Fitting a nanobody to a CheW-like domain

The site on this CheW-like domain-containing protein from Halostagnicola posed a mixed chemical problem: hydrophobic side chains on its strands and a helix lay among acidic groups. A binder had to cover the former while accommodating the latter. All structures and binding outcomes here were computed rather than measured.

Target: MEETNERDAVDVLEFELDTDGFCVEIGYIAEIVNCGELTNLPSTPAHIEGVLNLREEAVKVINLKRLLEVGEEYTDEKLIVFKRKDGADSRLGWLVDGVRGVHSFPPSEVEAGGDEPGVEGVIRQGDDFVIWLDPARMRI

Starting nanobody: QVQLQESGGGLVQAGGSLRLSCAASGSISGVLRITWYRQAPGKQREWVATMFLKRLLMYASSVEGRFTLSRDNAKNTVYLQMNSLKPEDTAVYYCNLVRDGREYWGQGTQVTVSS

The two are predicted to dock like this:
């Protein structure tokens, strides 16, 4: 289908950085784990926290707060592990403060994200916002 | 601890402009969100505008197209440019900042728009 302006709901995993809500499409996600001990990688960008060995598979762990330039400290260290990209040697994962759950949002609740890098849109929840991130639009 | 100080309020005729400033005592480059609220006498505080991350800007419908958020990280200051002011914009304007999961508030600045 060349045009995808349908009014289908968006299925997302909602998570937290500090106390603010973020989400990512559920289809990108392989699993969610507690972040264990990491192997440090020398000479990597500041947002690369290290590598987690997950069942004999390397997961490159992204400090999402550093990537977004909004901090670096975590209160609870959950890791959202993404599905492997074609040709990649390792999977990627995001460190987050917590996971709120899986939700569906109708398109009417989604506002455009403007030109903020990595933001697909914003979901209004009363006086609060949930920022919808697109992993494919993030620089890793 | 971050301390916030608003300034730039005052009395202005309808149709005029003001620029509010919110000066922070520390760096704002790592701030998750910065929000302006306003409160008119006898009314509940209402959301005006929010900057998430670096440049994700959201505005209340009552001010969209007239108000513009910006910031200057070198001066640790956030600005609210208010154009085409209306008497209904009369309120105390508060700056709110979230960093490391903690909320910080300024003491407010009065904006009065005469008809």
């Amino acid at each position: 289908m060349e045009e995808t302006n349908e009014r289908d709901a968006v299925d997302v995993l909602e998570f937290e950085l500090d106390t603010d809500g973020f989400c990512v499409e559920i289809g990108y996600i392989a699993e969610i784990v507690n972040c264990g001990e990491l192997t440090n990688l020398p000479s990597t960008p500041a947002h690369i926290e290290g590598v987690l060995n997950l069942r004999e598979e390397a997961v490159k762990v992204i400090n999402l707060k550093r990537l977004l330039e909004v901090g670096e400290e975590y209160t609870d260290e959950k890791l959202i592990v993404f599905k492997r990209k074609d040709g990649a040697d390792s999977r990627l994962g995001w460190l987050v403060d917590g996971v709120r759950g899986v939700h569906s949002f109708p398109p009417s609740e989604v506002e455009a994200g403007g030109d903020e890098p990595g933001v697909e849109g914003v979901i209004r929840q009363g006086d609060d916002f949930v920022i919808w991130l697109d992993p494919a639009r993030m620089r890793i | 601890q971050v301390q916030l100080q608003e300034s730039g309020g005052g009395l202005v005729q309808a149709g005029g402009s003001l620029r509010l400033s919110c000066a922070a005592s520390g760096s704002i480059s790592g701030v998750l969100r910065i929000t302006w609220y306003r409160q008119a006498p006898g009314k509940q505080r209402e959301w005006v505008a929010t900057m998430f991350l670096k440049r994700l800007l959201m505005y209340a419908s009552s001010v969209e197209g007239r108000f513009t958020l910006s910031r200057d990280n070198a001066k640790n200051t956030v600005y609210l440019q208010m154009n085409s002011l209306k008497p209904e914009d009369t309120a105390v304007y508060y700056c709110n900042l979230v960093r490391d999961g903690r909320e910080y508030w300024g003491q407010g600045t009065q904006v009065t728009v005469s008809s």

Residues are numbered sequentially along each chain, without an antibody numbering scheme. Each design was made from the incumbent, the best so far, and compared with it.

The first design, L56K in CDR2, was a predicted regression from the starting nanobody. The leucine had rested against the target's G113, V122 and I131, whereas the lysine gave no reliable bound structure. A charge was probably costly on this nonpolar patch.

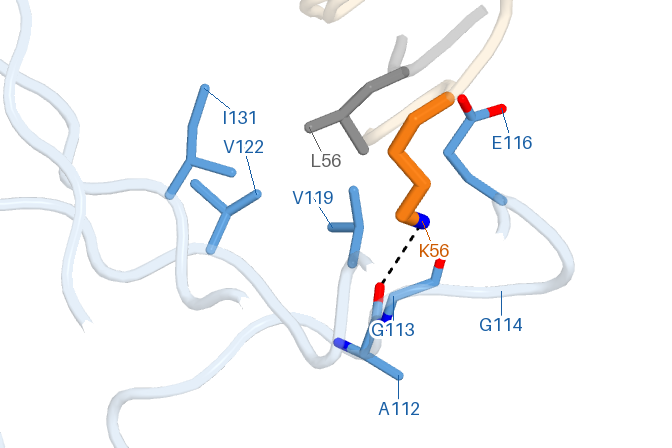
L56K near target G113, V122 and I131, with the old side chain gray, the new one orange and the target's residues blue. In every panel, a dashed line is a polar contact in that particular model; the text counts only contacts that most of the models share.

With D100N in CDR3, the predicted hold on the target tightened. The aspartate had grazed target D18, and the asparagine also brushed V70 and G71. Such faint contacts explained little, but removing a negative charge near D18 may have eased repulsion. This design became the incumbent.

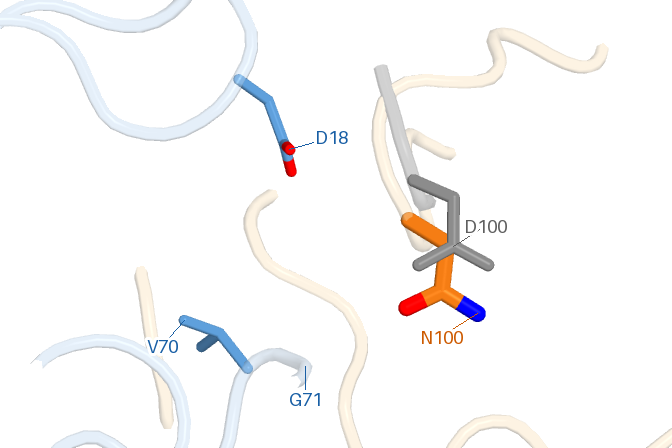
D100N near target D18, V70 and G71.

Against the incumbent, R55H in CDR2 with N100V likely lost on binding by a wide margin. The arginine had formed a salt bridge with target D115 and a backbone hydrogen bond to E116, while the asparagine had made only glancing contacts. No dependable pose emerged, and neither mutation could be singled out.

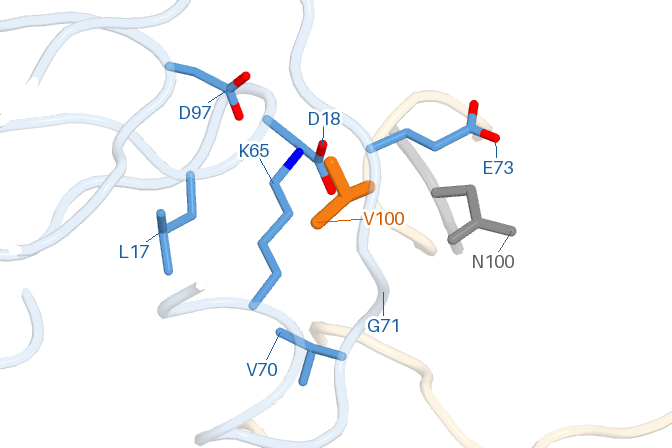
N100V, laid onto the earlier design's pose, near target D18, V70 and G71.

Combining L32A in CDR1 with L56A brought a predicted step backward. Binder position 32 kept target D20 and V70 but lost F22, and position 56 kept only G113, giving up E116, V122 and I131. The shorter side chains probably left hydrophobic surface uncovered, though their separate costs were unknown.

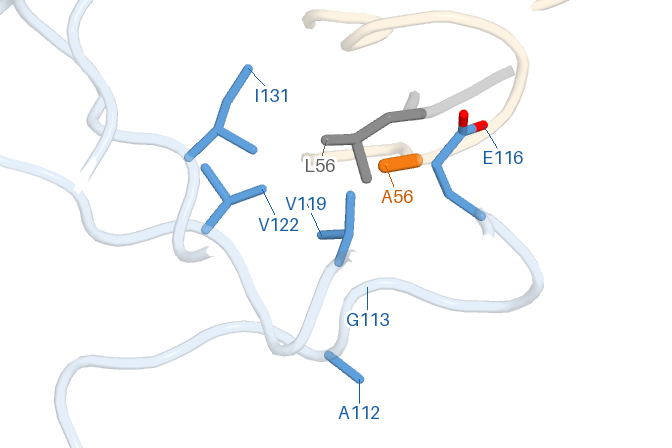
L56A near target G113, V122 and I131.

With L32M, the modelled grip tightened greatly. Methionine preserved the leucine's contacts with target D20, F22 and V70 and also reached L17. Its longer, unbranched side chain apparently fitted further into this hydrophobic cluster. The design became the incumbent, carrying D100N with it.

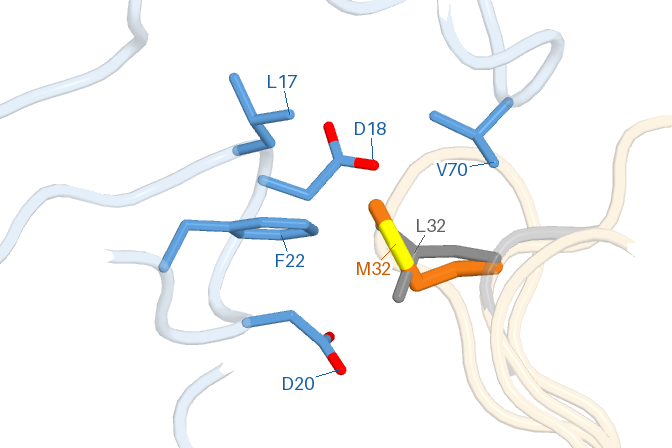
L32M among target L17, D20, F22 and V70.

R33S in CDR1 with Y59Q in CDR2 likely lost heavily on binding. The arginine's salt bridge with target D20 vanished, and serine found no lasting partner. Binder position 59 had no stable contact before or after, while binder M32 lost target L17 and binder M58 lost F129. The broken bridge was a plausible cause, but an indirect effect of Y59Q remained possible.

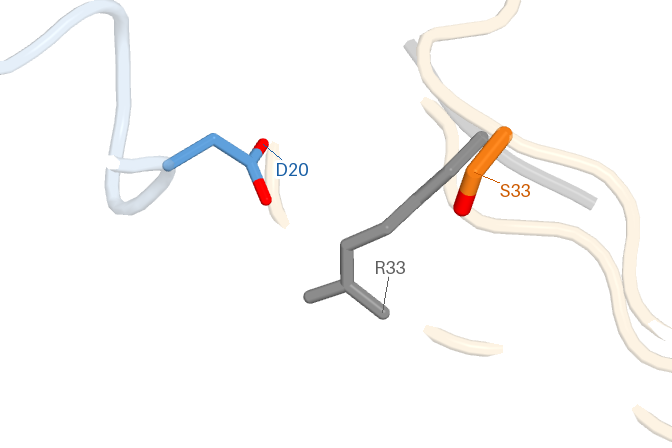
R33S near target D20.

F52H in CDR2 made essentially no predicted difference. Phenylalanine had lain against target F129 and I131; histidine kept I131 and hydrogen-bonded to D20. The polar contact may have compensated for the lost packing, and the incumbent stayed.

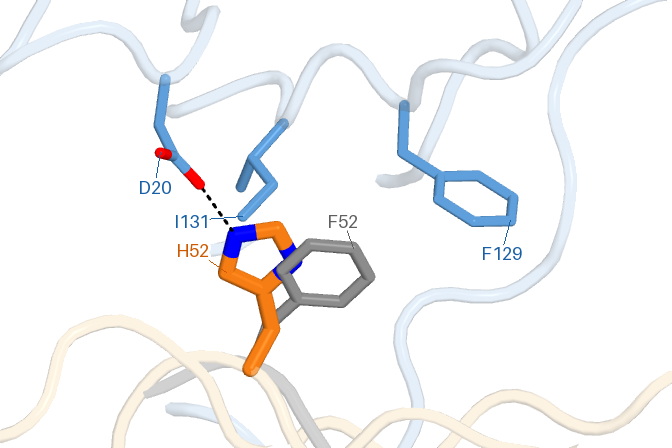
F52H near target D20, F129 and I131.

With G30S in CDR1, the computed hold was about the same. Glycine and serine both merely skimmed target E69, V70 and G71, so the small addition seemed to offer no useful new contact. It was not kept.

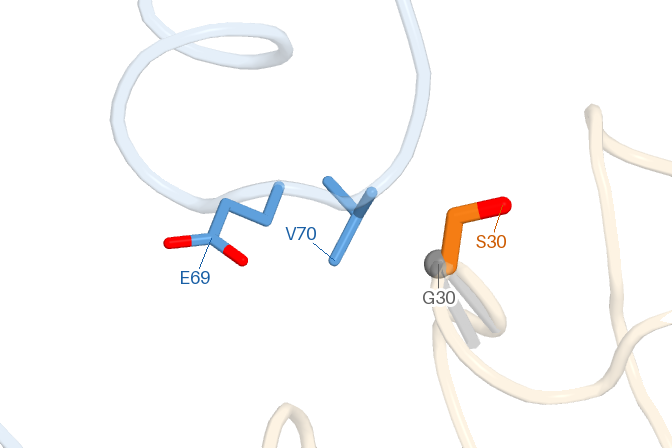
G30S near target E69 and V70.

Against the incumbent, R55E likely lost on binding. The arginine had hydrogen-bonded to the backbone of target D115 and leaned on P117. Glutamate kept only the backbone hydrogen bond to E116 and put its negative charge near that residue's own, which suggested repulsion from this acidic loop.

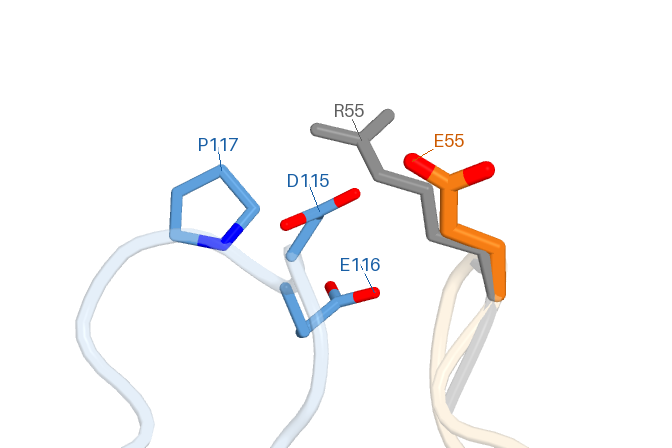
R55E beside target D115, E116 and P117.

R55K produced no appreciable change in predicted binding. Lysine gave up the arginine's hydrogen bond to target D115 and its contact with P117, but lay along D115 and E116 and kept the backbone bond to E116. Positive charge thus seemed more important than arginine's particular shape. The incumbent remained.

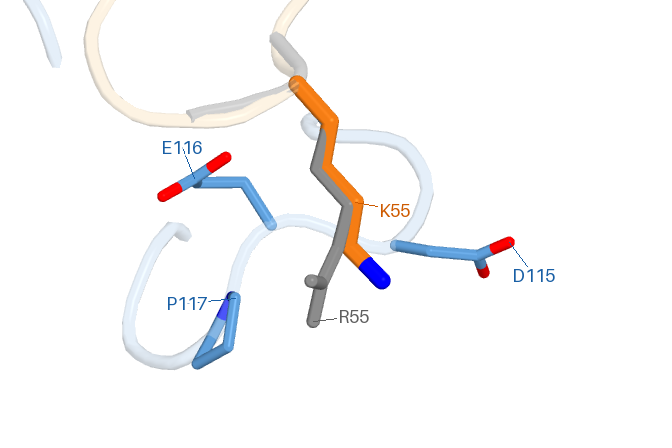
R55K beside target D115, E116 and P117.

With L56F, the predicted hold loosened. The ring kept target E116 and V122 but exchanged the leucine's G113 and I131 for V119 and G121, and binder R33 lost its packing against target D20. Hydrophobicity alone was apparently insufficient, perhaps because the rigid ring could not settle where leucine had.

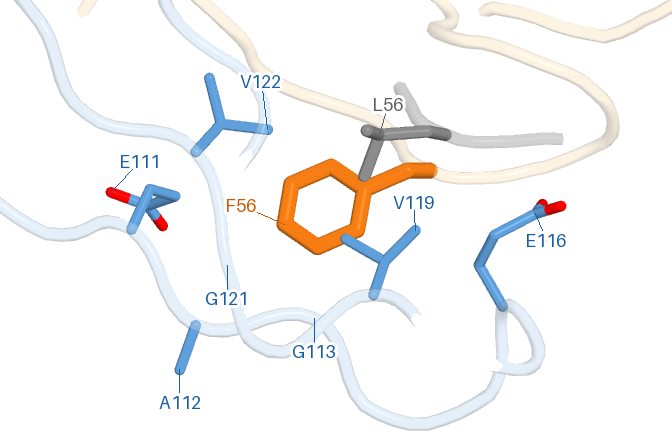
L56F near target E116, V119, G121 and V122.

L53R in CDR2 likely lost on binding by a large margin. The arginine gained a salt bridge with target E116, a hydrogen bond to the backbone of L68 and packing against L68 and V70, but abandoned the leucine's F22 and I131. Neighboring binder residues F52, K54 and R55 also lost contacts. The new polar bonds probably could not repay the disruption at the hydrophobic center.

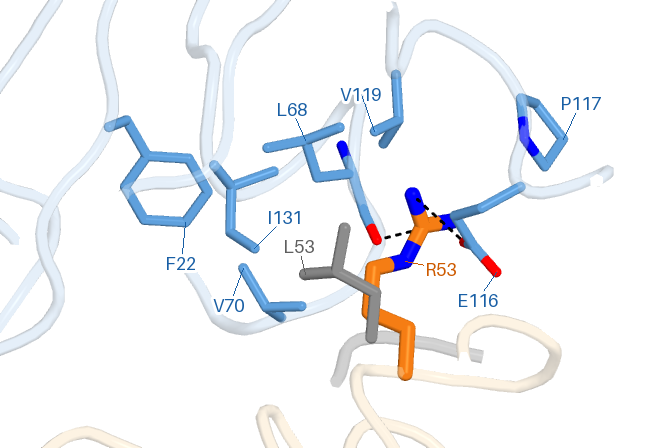
L53R among target F22, L68, E116 and I131.

G30W with M58V in CDR2 was a predicted improvement on the incumbent. Where glycine had scarcely reached the target, tryptophan lay across R66, E69, V70 and G71. Valine kept the methionine's contacts with target V122 and F129 but dropped E111, and binder L56 gained target V119. The broad ring offered a plausible explanation, although neither mutation was tested alone. Both entered the new incumbent.

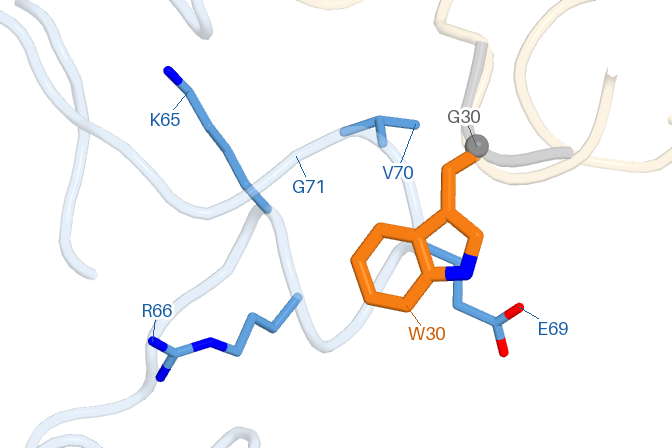
G30W near target R66, E69, V70 and G71.

With M32N, the modelled hold loosened sharply. Asparagine traded all the methionine's packing on target L17, D20, F22 and V70 for a hydrogen bond to D18, while binder G101 lost its own backbone bond to D18. A short polar side chain seemed poorly suited to this cluster.

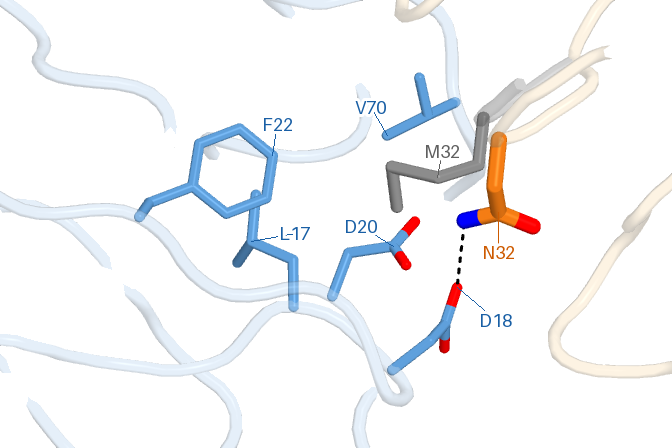
M32N near target L17, D18, F22 and V70.

Against the incumbent, F52I likely lost on binding. Isoleucine touched target F129 and I131 just as phenylalanine had, but binder L53 lost target F22 and I131, and binder L56 lost E116. Since histidine had been tolerated, a flat ring here may have helped to position the rest of CDR2.

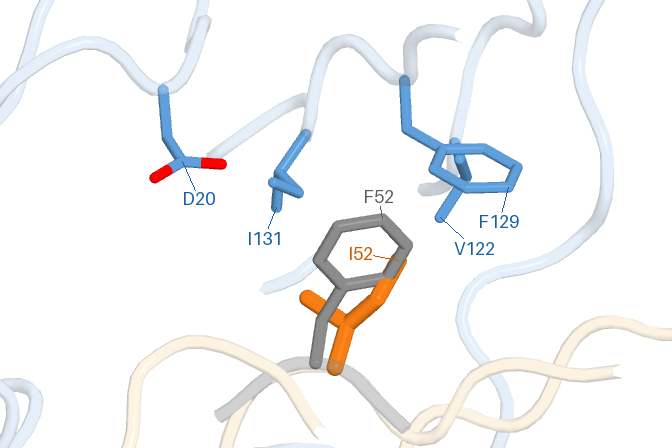
F52I near target F129 and I131.

L56Q left predicted binding roughly unchanged. Glutamine kept the leucine's contacts with target G113, V119 and V122, lost E116 and I131, and added a hydrogen bond to the backbone of G114. Alongside the lysine, alanine and phenylalanine results, this suggested that the position suited a medium-sized, uncharged side chain, even a polar one. The mutation was not kept.

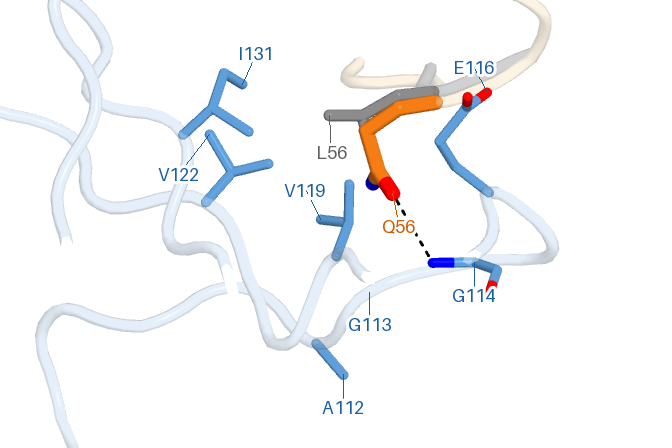
L56Q near target G113, G114, V119 and V122.

The best design overall carried G30W, L32M, M58V and D100N. It was predicted to bind far better than the starting nanobody, with a confidently modelled interface.

Final nanobody: QVQLQESGGGLVQAGGSLRLSCAASGSISWVMRITWYRQAPGKQREWVATMFLKRLLVYASSVEGRFTLSRDNAKNTVYLQMNSLKPEDTAVYYCNLVRNGREYWGQGTQVTVSS

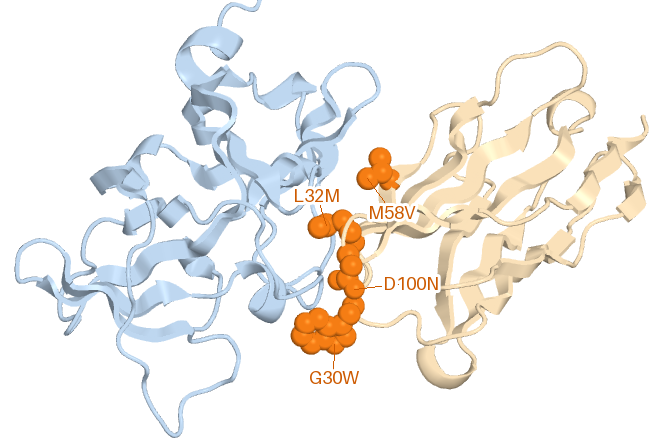
The final complex, with the target pale blue, the binder pale orange and the side chains that differ from the start as orange spheres.

The predictions favored a hydrophobic center, with binder M32 reaching target L17, F22 and V70, and binder L53 covering target F22 and I131. They preferred a ring at binder position 52 and a medium-sized neutral residue at 56. Binder W47 in the framework, which was never varied, and V58 covered target F129, while W30 extended the interface over target R66 and E69 to G71, with a benefit seen only alongside M58V.

At the acidic rim, the predictions favored arginine or lysine at binder position 55 and asparagine over aspartate at 100. The final model also kept salt bridges from binder R33 to target D20 and from binder K54 to target E69, though neither was probed alone. The changes to avoid, by these predictions, were negative charge facing the acidic residues, positive charge at binder positions 53 or 56, a bulky ring at 56, and a short polar residue at 32.